The target, a histidine kinase from Cyanophyceae, poses a mixed chemical problem: its binding site is built largely from strands whose greasy side chains lie among acids, bases and amides. A binder must cover the nonpolar patches without stranding the polar groups beside them.

Target sequence: MAILWRDMKEVDIHEGIENTLLILNHKLQFLIEVIKNYRHLPLVECYPAQLNQVFMNILNNAIDALLDHKADSDKSKKIIINTFNIDDVYIKVGIIDNGSGIRPEIKNKLFDPFFTTKPVGKGTGLGLSICYQIIDKHNGKIEVISEFEQGTEFIILLPIKTQLN

Starting sequence of the 78-residue minibinder: MRNLLDSPEERKVRIRAIRLFIEGKIEEALELLRKNGYDVHVEDEEPEVKPGDIQYDLNDYSLGFKEDGTVVVYINEQ

Computed backbone of the complex, before any changes:
Amino acid sequence: MAILWRDMKEVDIHEGIENTLLILNHKLQFLIEVIKNYRHLPLVECYPAQLNQVFMNILNNAIDALLDHKADSDKSKKIIINTFNIDDVYIKVGIIDNGSGIRPEIKNKLFDPFFTTKPVGKGTGLGLSICYQIIDKHNGKIEVISEFEQGTEFIILLPIKTQLN
Amino acid sequence: MRNLLDSPEERKVRIRAIRLFIEGKIEEALELLRKNGYDVHVEDEEPEVKPGDIQYDLNDYSLGFKEDGTVVVYINEQ
């Protein structure tokens, strides 16, 4: 009988992303174009609720960056979601926005563990420390590339079969 | 060996180029990449994506940043 902490499932990552987008539709509809360019992926061993929390946090960060009133632009607001199979060993999920980018002062706080234990109010929606913990638990890697006024890219690399330690 | 893709300067150039592609400013994006030392190739056929590549699948274009400093711009006709 499997132990609960070992109860990983083989998961359709695209279904997880799509379910997350459905939950966020009220923030996206009529405001933000979501462009989904999915390549074929195998099922991935993961804890689906944890991974969906990562997608939720990242997509909320992208939405906040696109709706930053200080940018005050009529430019079309876009989130691009890419998925790739890397050699049948890893999958890669890229989530790219053309928003304001992460301000330098906030970028340093994204990695502060104390900052991530607080409930995040409107305008910060961060949770990046918890995302790192979840991805690390899956033996993956998460990166953030951002340039103020240019946009942000979140990159997730996950093994297709997770090795438990 | 792996030369240029992960420096802070390269990351800045990539996200700026991606922004320009997303906004449809293709010639500006290509010029930015060339000015920053990338060897840019525009192709009609999709090259294979390798594990060390940084790949972006955008609207009408795909970009492959190769480990050797080559950038392949591939036109999507979908």

All structures and binding changes here are computed, not measured. Each design is compared with the baseline, the best design so far, and every swap is in the binder.

## Design 1

Do R11Q, V49L and D57Q weaken the binder's hold? Yes, the predicted hold is greatly reduced. Originally, Arg11 in the first helix pairs with target Glu143, strand residue Asp57 pairs with target Arg39, and loop residue Val49 grazes that same arginine. Glutamines cannot form those salt bridges, which may matter, but no reliable pose emerges to show it.

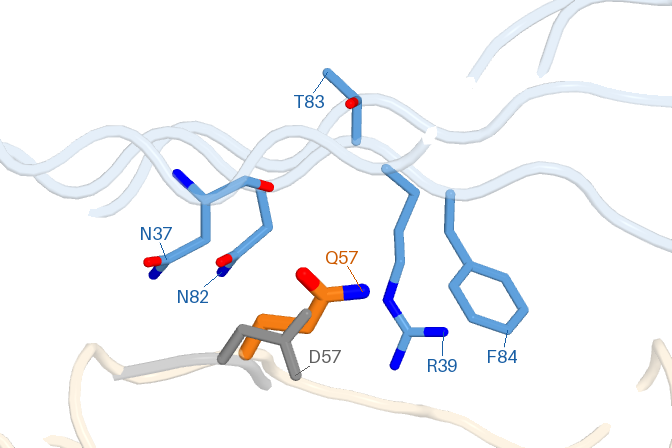
D57Q is shown near target Asn37, Arg39 and Phe84, with the old side chain gray, the new one orange and target residues blue. The close-ups each come from a single predicted structure, whose polar contacts are dashed; the description keeps to bonds found in a majority of the models.

## Design 2

What impact do L30A, D57N and G64V have? Predicted binding strength falls sharply, with no convincing pose. Asn57 lacks the charge that pairs with target Arg39. Leu30 and Gly64 have no steady target contact, so changing them might instead disturb the binder's fold.

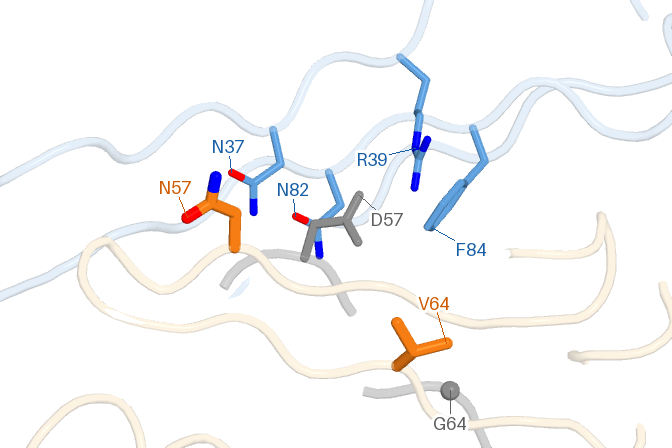
D57N and G64V are shown with target Asn37, Arg39, Asn82 and Phe84.

## Design 3

After K12R, I15L and R19L, how well does the binder bind? Better, by prediction, and this becomes the baseline. The pose shifts. Along the first helix, Arg12 gains a salt bridge to target Glu147, and Leu15 reaches target Ile96 and Ile145. Leu19 trades arginine's backbone hydrogen bonds for packing against target Asn98, Gln150 and Gly151, and removes a positive charge near target Lys75. Better nonpolar coverage and less repulsion plausibly both contribute.

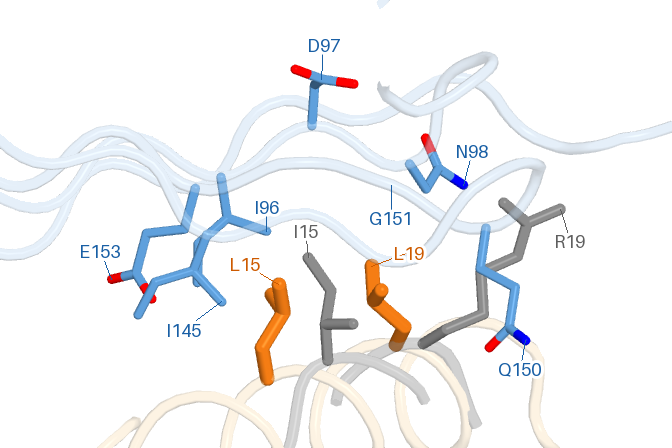
I15L and R19L are shown with target Ile96, Asn98, Ile145 and Gln150.

## Design 4

Do L15P, L19F and Y56I loosen the grip? Yes, the modelled grip is far weaker. Pro15 loses target Ile96 and may distort the helix. In a shifted pose, Phe19 lies toward target Lys78 and Ile80. On the binder's second strand, Ile56 keeps little of tyrosine's packing against target Asn82 and Phe84.

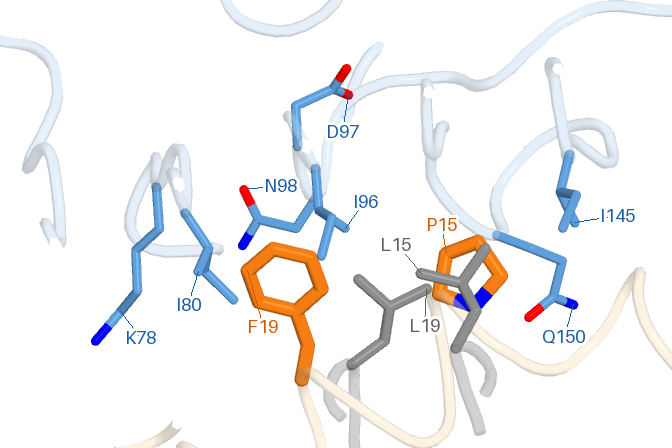
L15P and L19F are shown with target Lys78, Ile80, Ile96 and Ile145.

## Design 5

How do R14K, R16E and Y56R affect binding strength? It is predicted to drop steeply, and no dependable pose is found. Lys14 preserves the positive charge near target Lys92. Glu16 would replace a salt bridge to target Glu147 with repulsion, while Arg56 would put a charge where an aromatic ring packs.

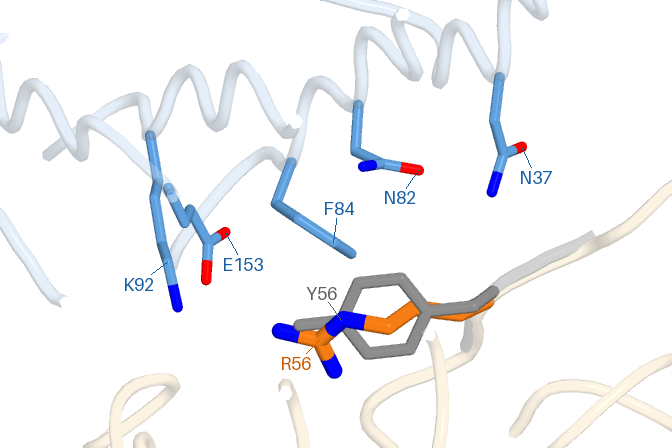
Y56R, laid onto the earlier pose, is shown with target Asn82, Phe84 and Lys92.

## Design 6

How well does the binder do after R11L and I22F? Less well, according to the prediction. Leu11 gives up the salt bridge to target Glu143 but packs against target Ile145 and Ile155. Farther along the helix, Phe22 keeps target Lys78 and Ile80 yet loses Asn98. The ring may fit poorly, though neither swap is tested alone.

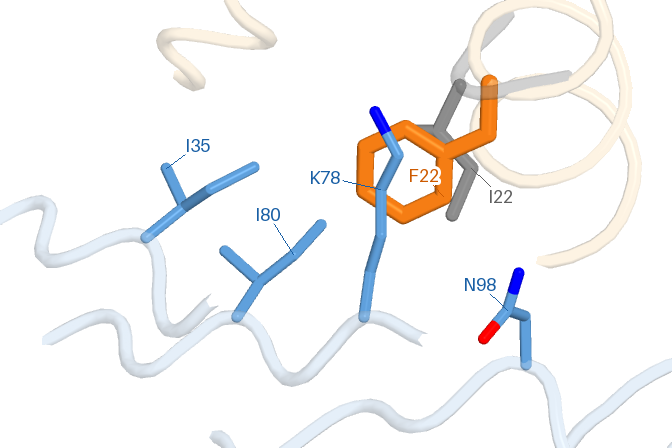
I22F is shown with target Lys78, Ile80 and Asn98.

## Design 7

Do R11M and Q55D reduce the hold? No, the predicted hold becomes firmer, and both swaps join the baseline. Met11 stays against target Ile145 without the salt bridge to Glu143, so that pair appears dispensable. On the second strand, Asp55 turns glutamine's glancing contact into a salt bridge with target Arg39, a plausible source of the gain.

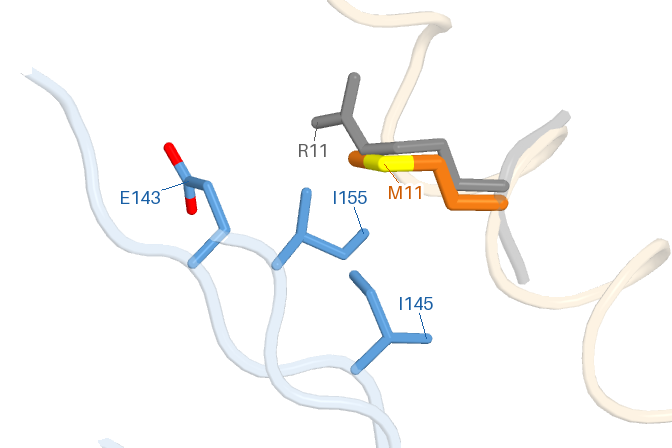
R11M is shown with target Glu143, Ile145 and Ile155.

## Design 8

What is the effect of R12Q, K50E and D57N? Computed binding strength increases, and all three are carried forward. Gln12 replaces the salt bridge with hydrogen bonds to target Glu147 and the backbone of target Ser146. Loop residue Glu50 only brushes target Arg39, though its charge suits that neighbor better than lysine's. Asn57 keeps the backbone hydrogen bond to target Asn37, so this swap, also in Design 2, is tolerable here.

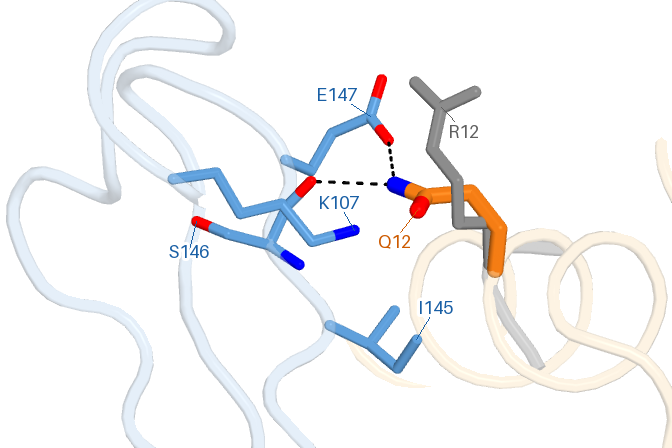
R12Q is shown with target Ile145, Ser146 and Glu147.

## Design 9

After E23K, D53E and L58E, how does the binder fare? It is expected to bind far less well. Lys23 leaves target Lys75 to hydrogen-bond with target Gln150, and Glu58 exchanges packing on target Ile80 for a salt bridge with target Lys78. Glu53 and Asn57 lose their backbone bonds to target Arg39 and Asn37. The new polar contacts apparently cannot compensate.

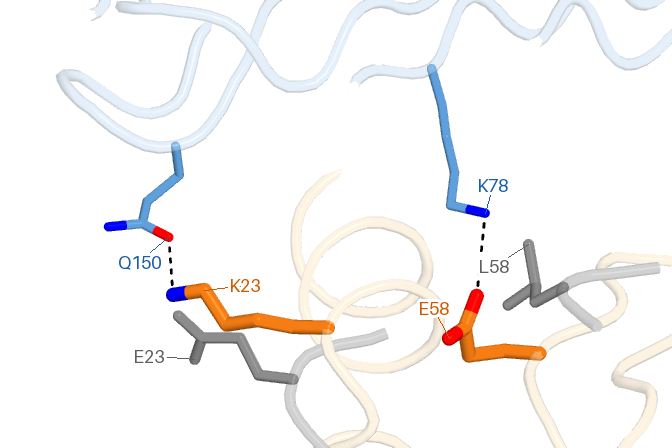
L58E and E23K are shown with target Lys78 and Gln150, the old binder laid onto the new pose.

## Design 10

Do I22T, D53L and Y56K weaken the hold? Yes, the modelled hold is much reduced. The smaller Thr22 scarcely reaches target Lys78, Ile80 and Asn98. Leu53 loses the backbone bond to target Arg39, and Lys56 no longer rests on target Asn82. Helix and strand both seem to slacken.

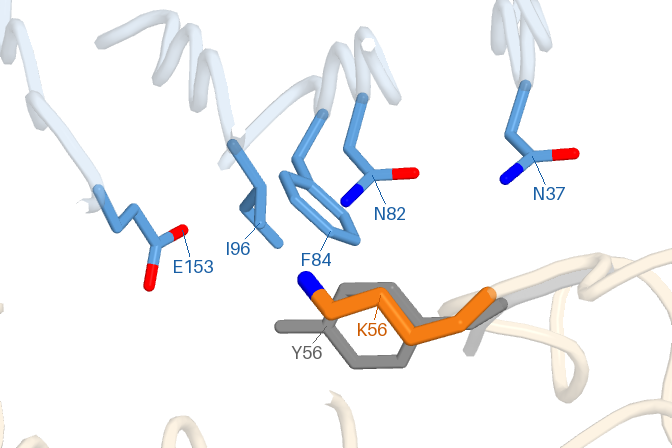
Y56K is shown with target Asn37, Asn82 and Phe84.

## Design 11

What do L5R, Q12E and R16P do to binding strength? The prediction is a large decrease. Glu12 replaces hydrogen bonds with a like charge beside target Glu147, while Pro16 removes the salt bridge to that acid and may kink the helix. Arg5 loses the faint contacts leucine makes from its loop.

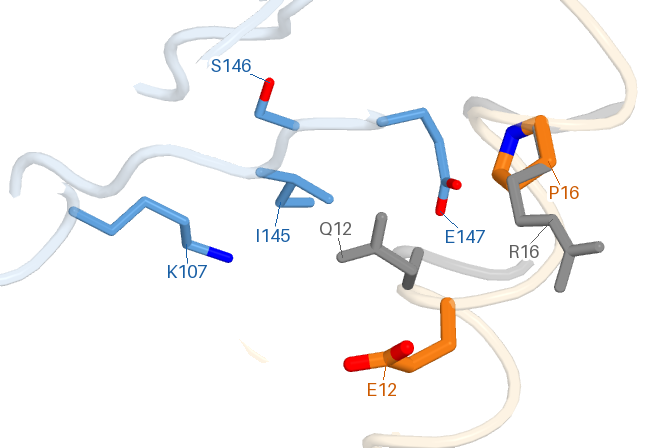
Q12E and R16P are shown with target Ile145, Ser146 and Glu147.

## Design 12

How well does the binder bind with L15N, N57R and L58F? Far less well in the model, which settles on no clear pose. Asn15 would put a polar amide against target Ile96 and Ile145, where leucine packs. Arg57 and Phe58 add bulk where the baseline meets target Asn37 and Ile80. Any of these could be costly.

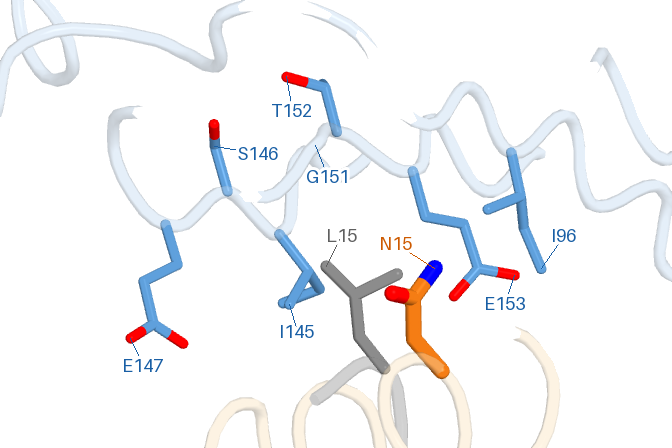
L15N is shown with target Ile96, Ile145, Thr152 and Glu153.

## Design 13

Do I26M and Y56F reduce the grip? Yes, the predicted grip weakens. Position 26, in the second helix, has no steady target contact either way, and Phe56 packs on target Asn82 as tyrosine does. Backbone bonds to target Arg39 rearrange, but the contacts do not clearly explain the loss.

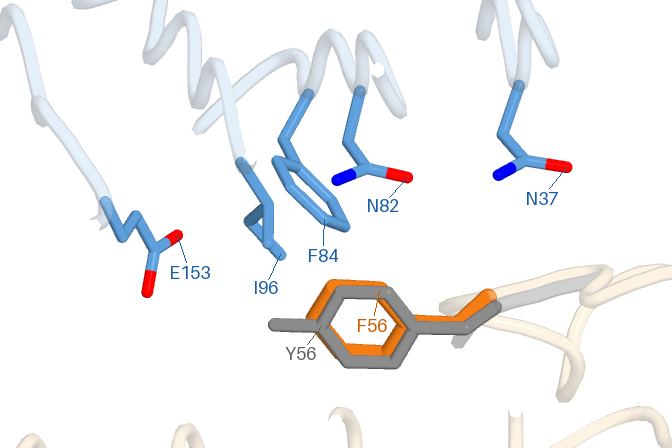
Y56F is shown with target Asn82, Phe84 and Glu153.

## Design 14

What impact do M1I, L15I and E50K have? Computed binding strength decreases. Ile1 loses methionine's contact with target Tyr90. Ile15, branched closer to its backbone than leucine, keeps target Ile96 and Ile145 but misses Ser146 and Thr152. Lys50 returns a positive charge near target Arg39. These modest costs may add up.

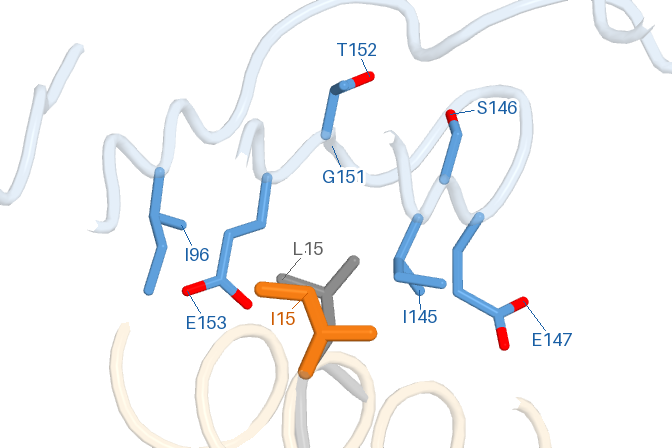
L15I is shown with target Ile96, Ile145, Ser146 and Thr152.

## Design 15

After M1A, R16K and L19K, how good is the binding? It is predicted to be far poorer, with no trustworthy pose. Ala1 is probably too short for target Tyr90, and Lys16 may pair differently with target Glu147. Lys19 would bring a positive charge back toward target Lys75.

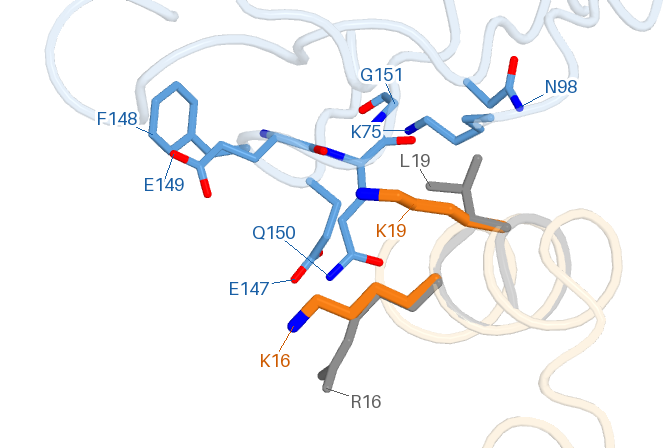
L19K and R16K, laid onto the earlier pose, are shown with target Lys75, Asn98, Glu147 and Gln150.

## Design 16

Do D53W and Y56T loosen the hold? Yes, the expected hold is greatly reduced. Bulky Trp53 loses the backbone bond to target Arg39, and small Thr56 loses target Asn82. Binder Asn57 and Leu58 also let go of target Asn37 and Ile80, suggesting that the strand sits differently.

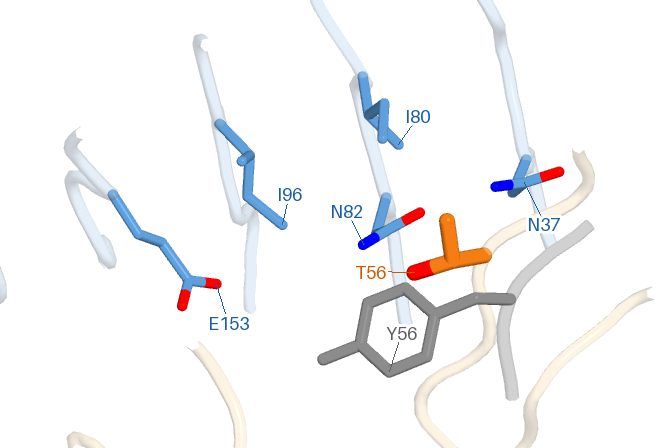
Y56T is shown with target Asn37, Ile80 and Asn82.

## Design 17

How do M11L, L19R and I54Y change binding strength? It plunges in the prediction, leaving no reliable pose. Leu11 alters the side chain covering target Ile145 and Ile155, and Tyr54 enlarges the one against target Phe84. Arg19 may revive the repulsion from target Lys75, although the starting design accommodates it.

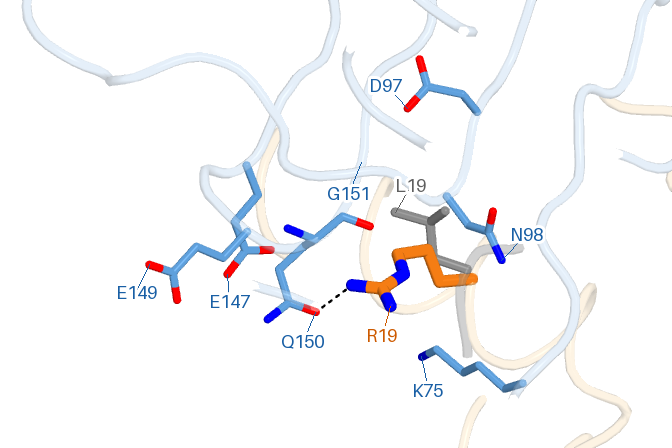
L19R is shown with target Lys75, Asn98 and Gln150.

## Design 18

After Q12R and H41R, how well does the binder bind? Far less well, the model predicts. Arg12 regains its salt bridge with target Glu147 but loses glutamine's bond to the backbone of target Ser146. Position 41, in the first strand, has no steady target contact before or after. Arg12 also appears in earlier baselines, so the contacts leave the size of this drop unexplained.

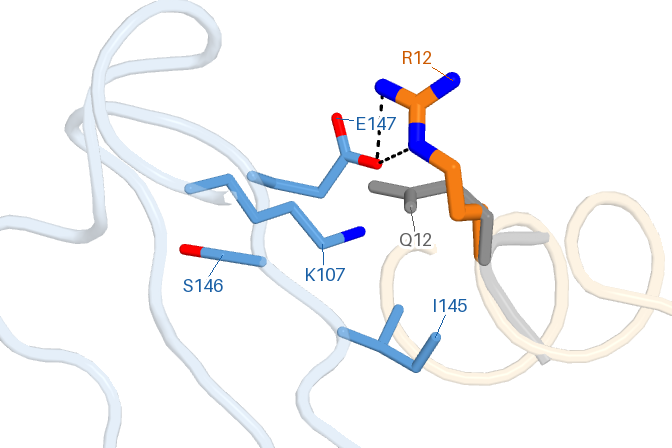
Q12R is shown with target Lys107, Ile145, Ser146 and Glu147.

## What the target wants

Design 8 is the best overall, predicted to bind far better than the start through a confidently modelled interface. It carries R11M, K12Q, I15L, R19L, K50E, Q55D and D57N.

Final sequence: MRNLLDSPEEMQVRLRAILLFIEGKIEEALELLRKNGYDVHVEDEEPEVEPGDIDYNLNDYSLGFKEDGTVVVYINEQ

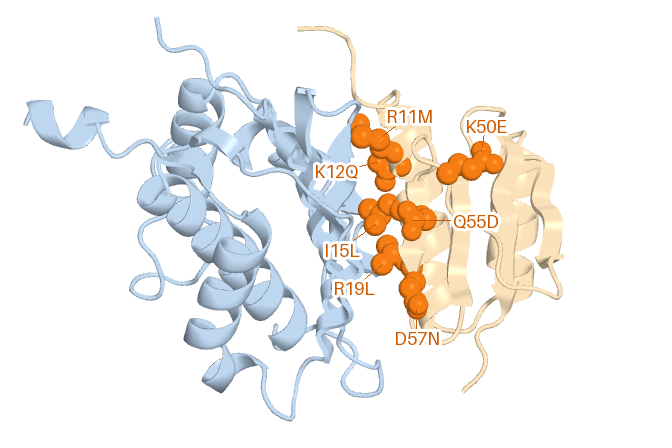
The final complex has the target in pale blue, the binder in pale orange and side chains that differ from the start as orange spheres.

Because the swaps come in groups, individual preferences remain inferences. On the binder's first helix, the predictions favor flexible or aliphatic nonpolar side chains: Met11 and Leu15 over target Ile145 and its neighbors, Leu19 by target Asn98, and Ile22 by target Ile80. Beside target Glu147, they favor a neutral hydrogen-bonding Gln12 and a positive Arg16.

Around the binder's second strand, they favor Asp55 paired with target Arg39, backbone hydrogen bonds from positions 51, 53 and 57, and packing by Ile54, Tyr56 and Leu58. Every design that replaces Asp53 or Tyr56 is predicted to bind less well. The predictions also argue against prolines in the first helix, acids facing target Glu147, a positive charge at binder position 19, and trading nonpolar packing for polar side chains at binder positions 15, 22 and 58.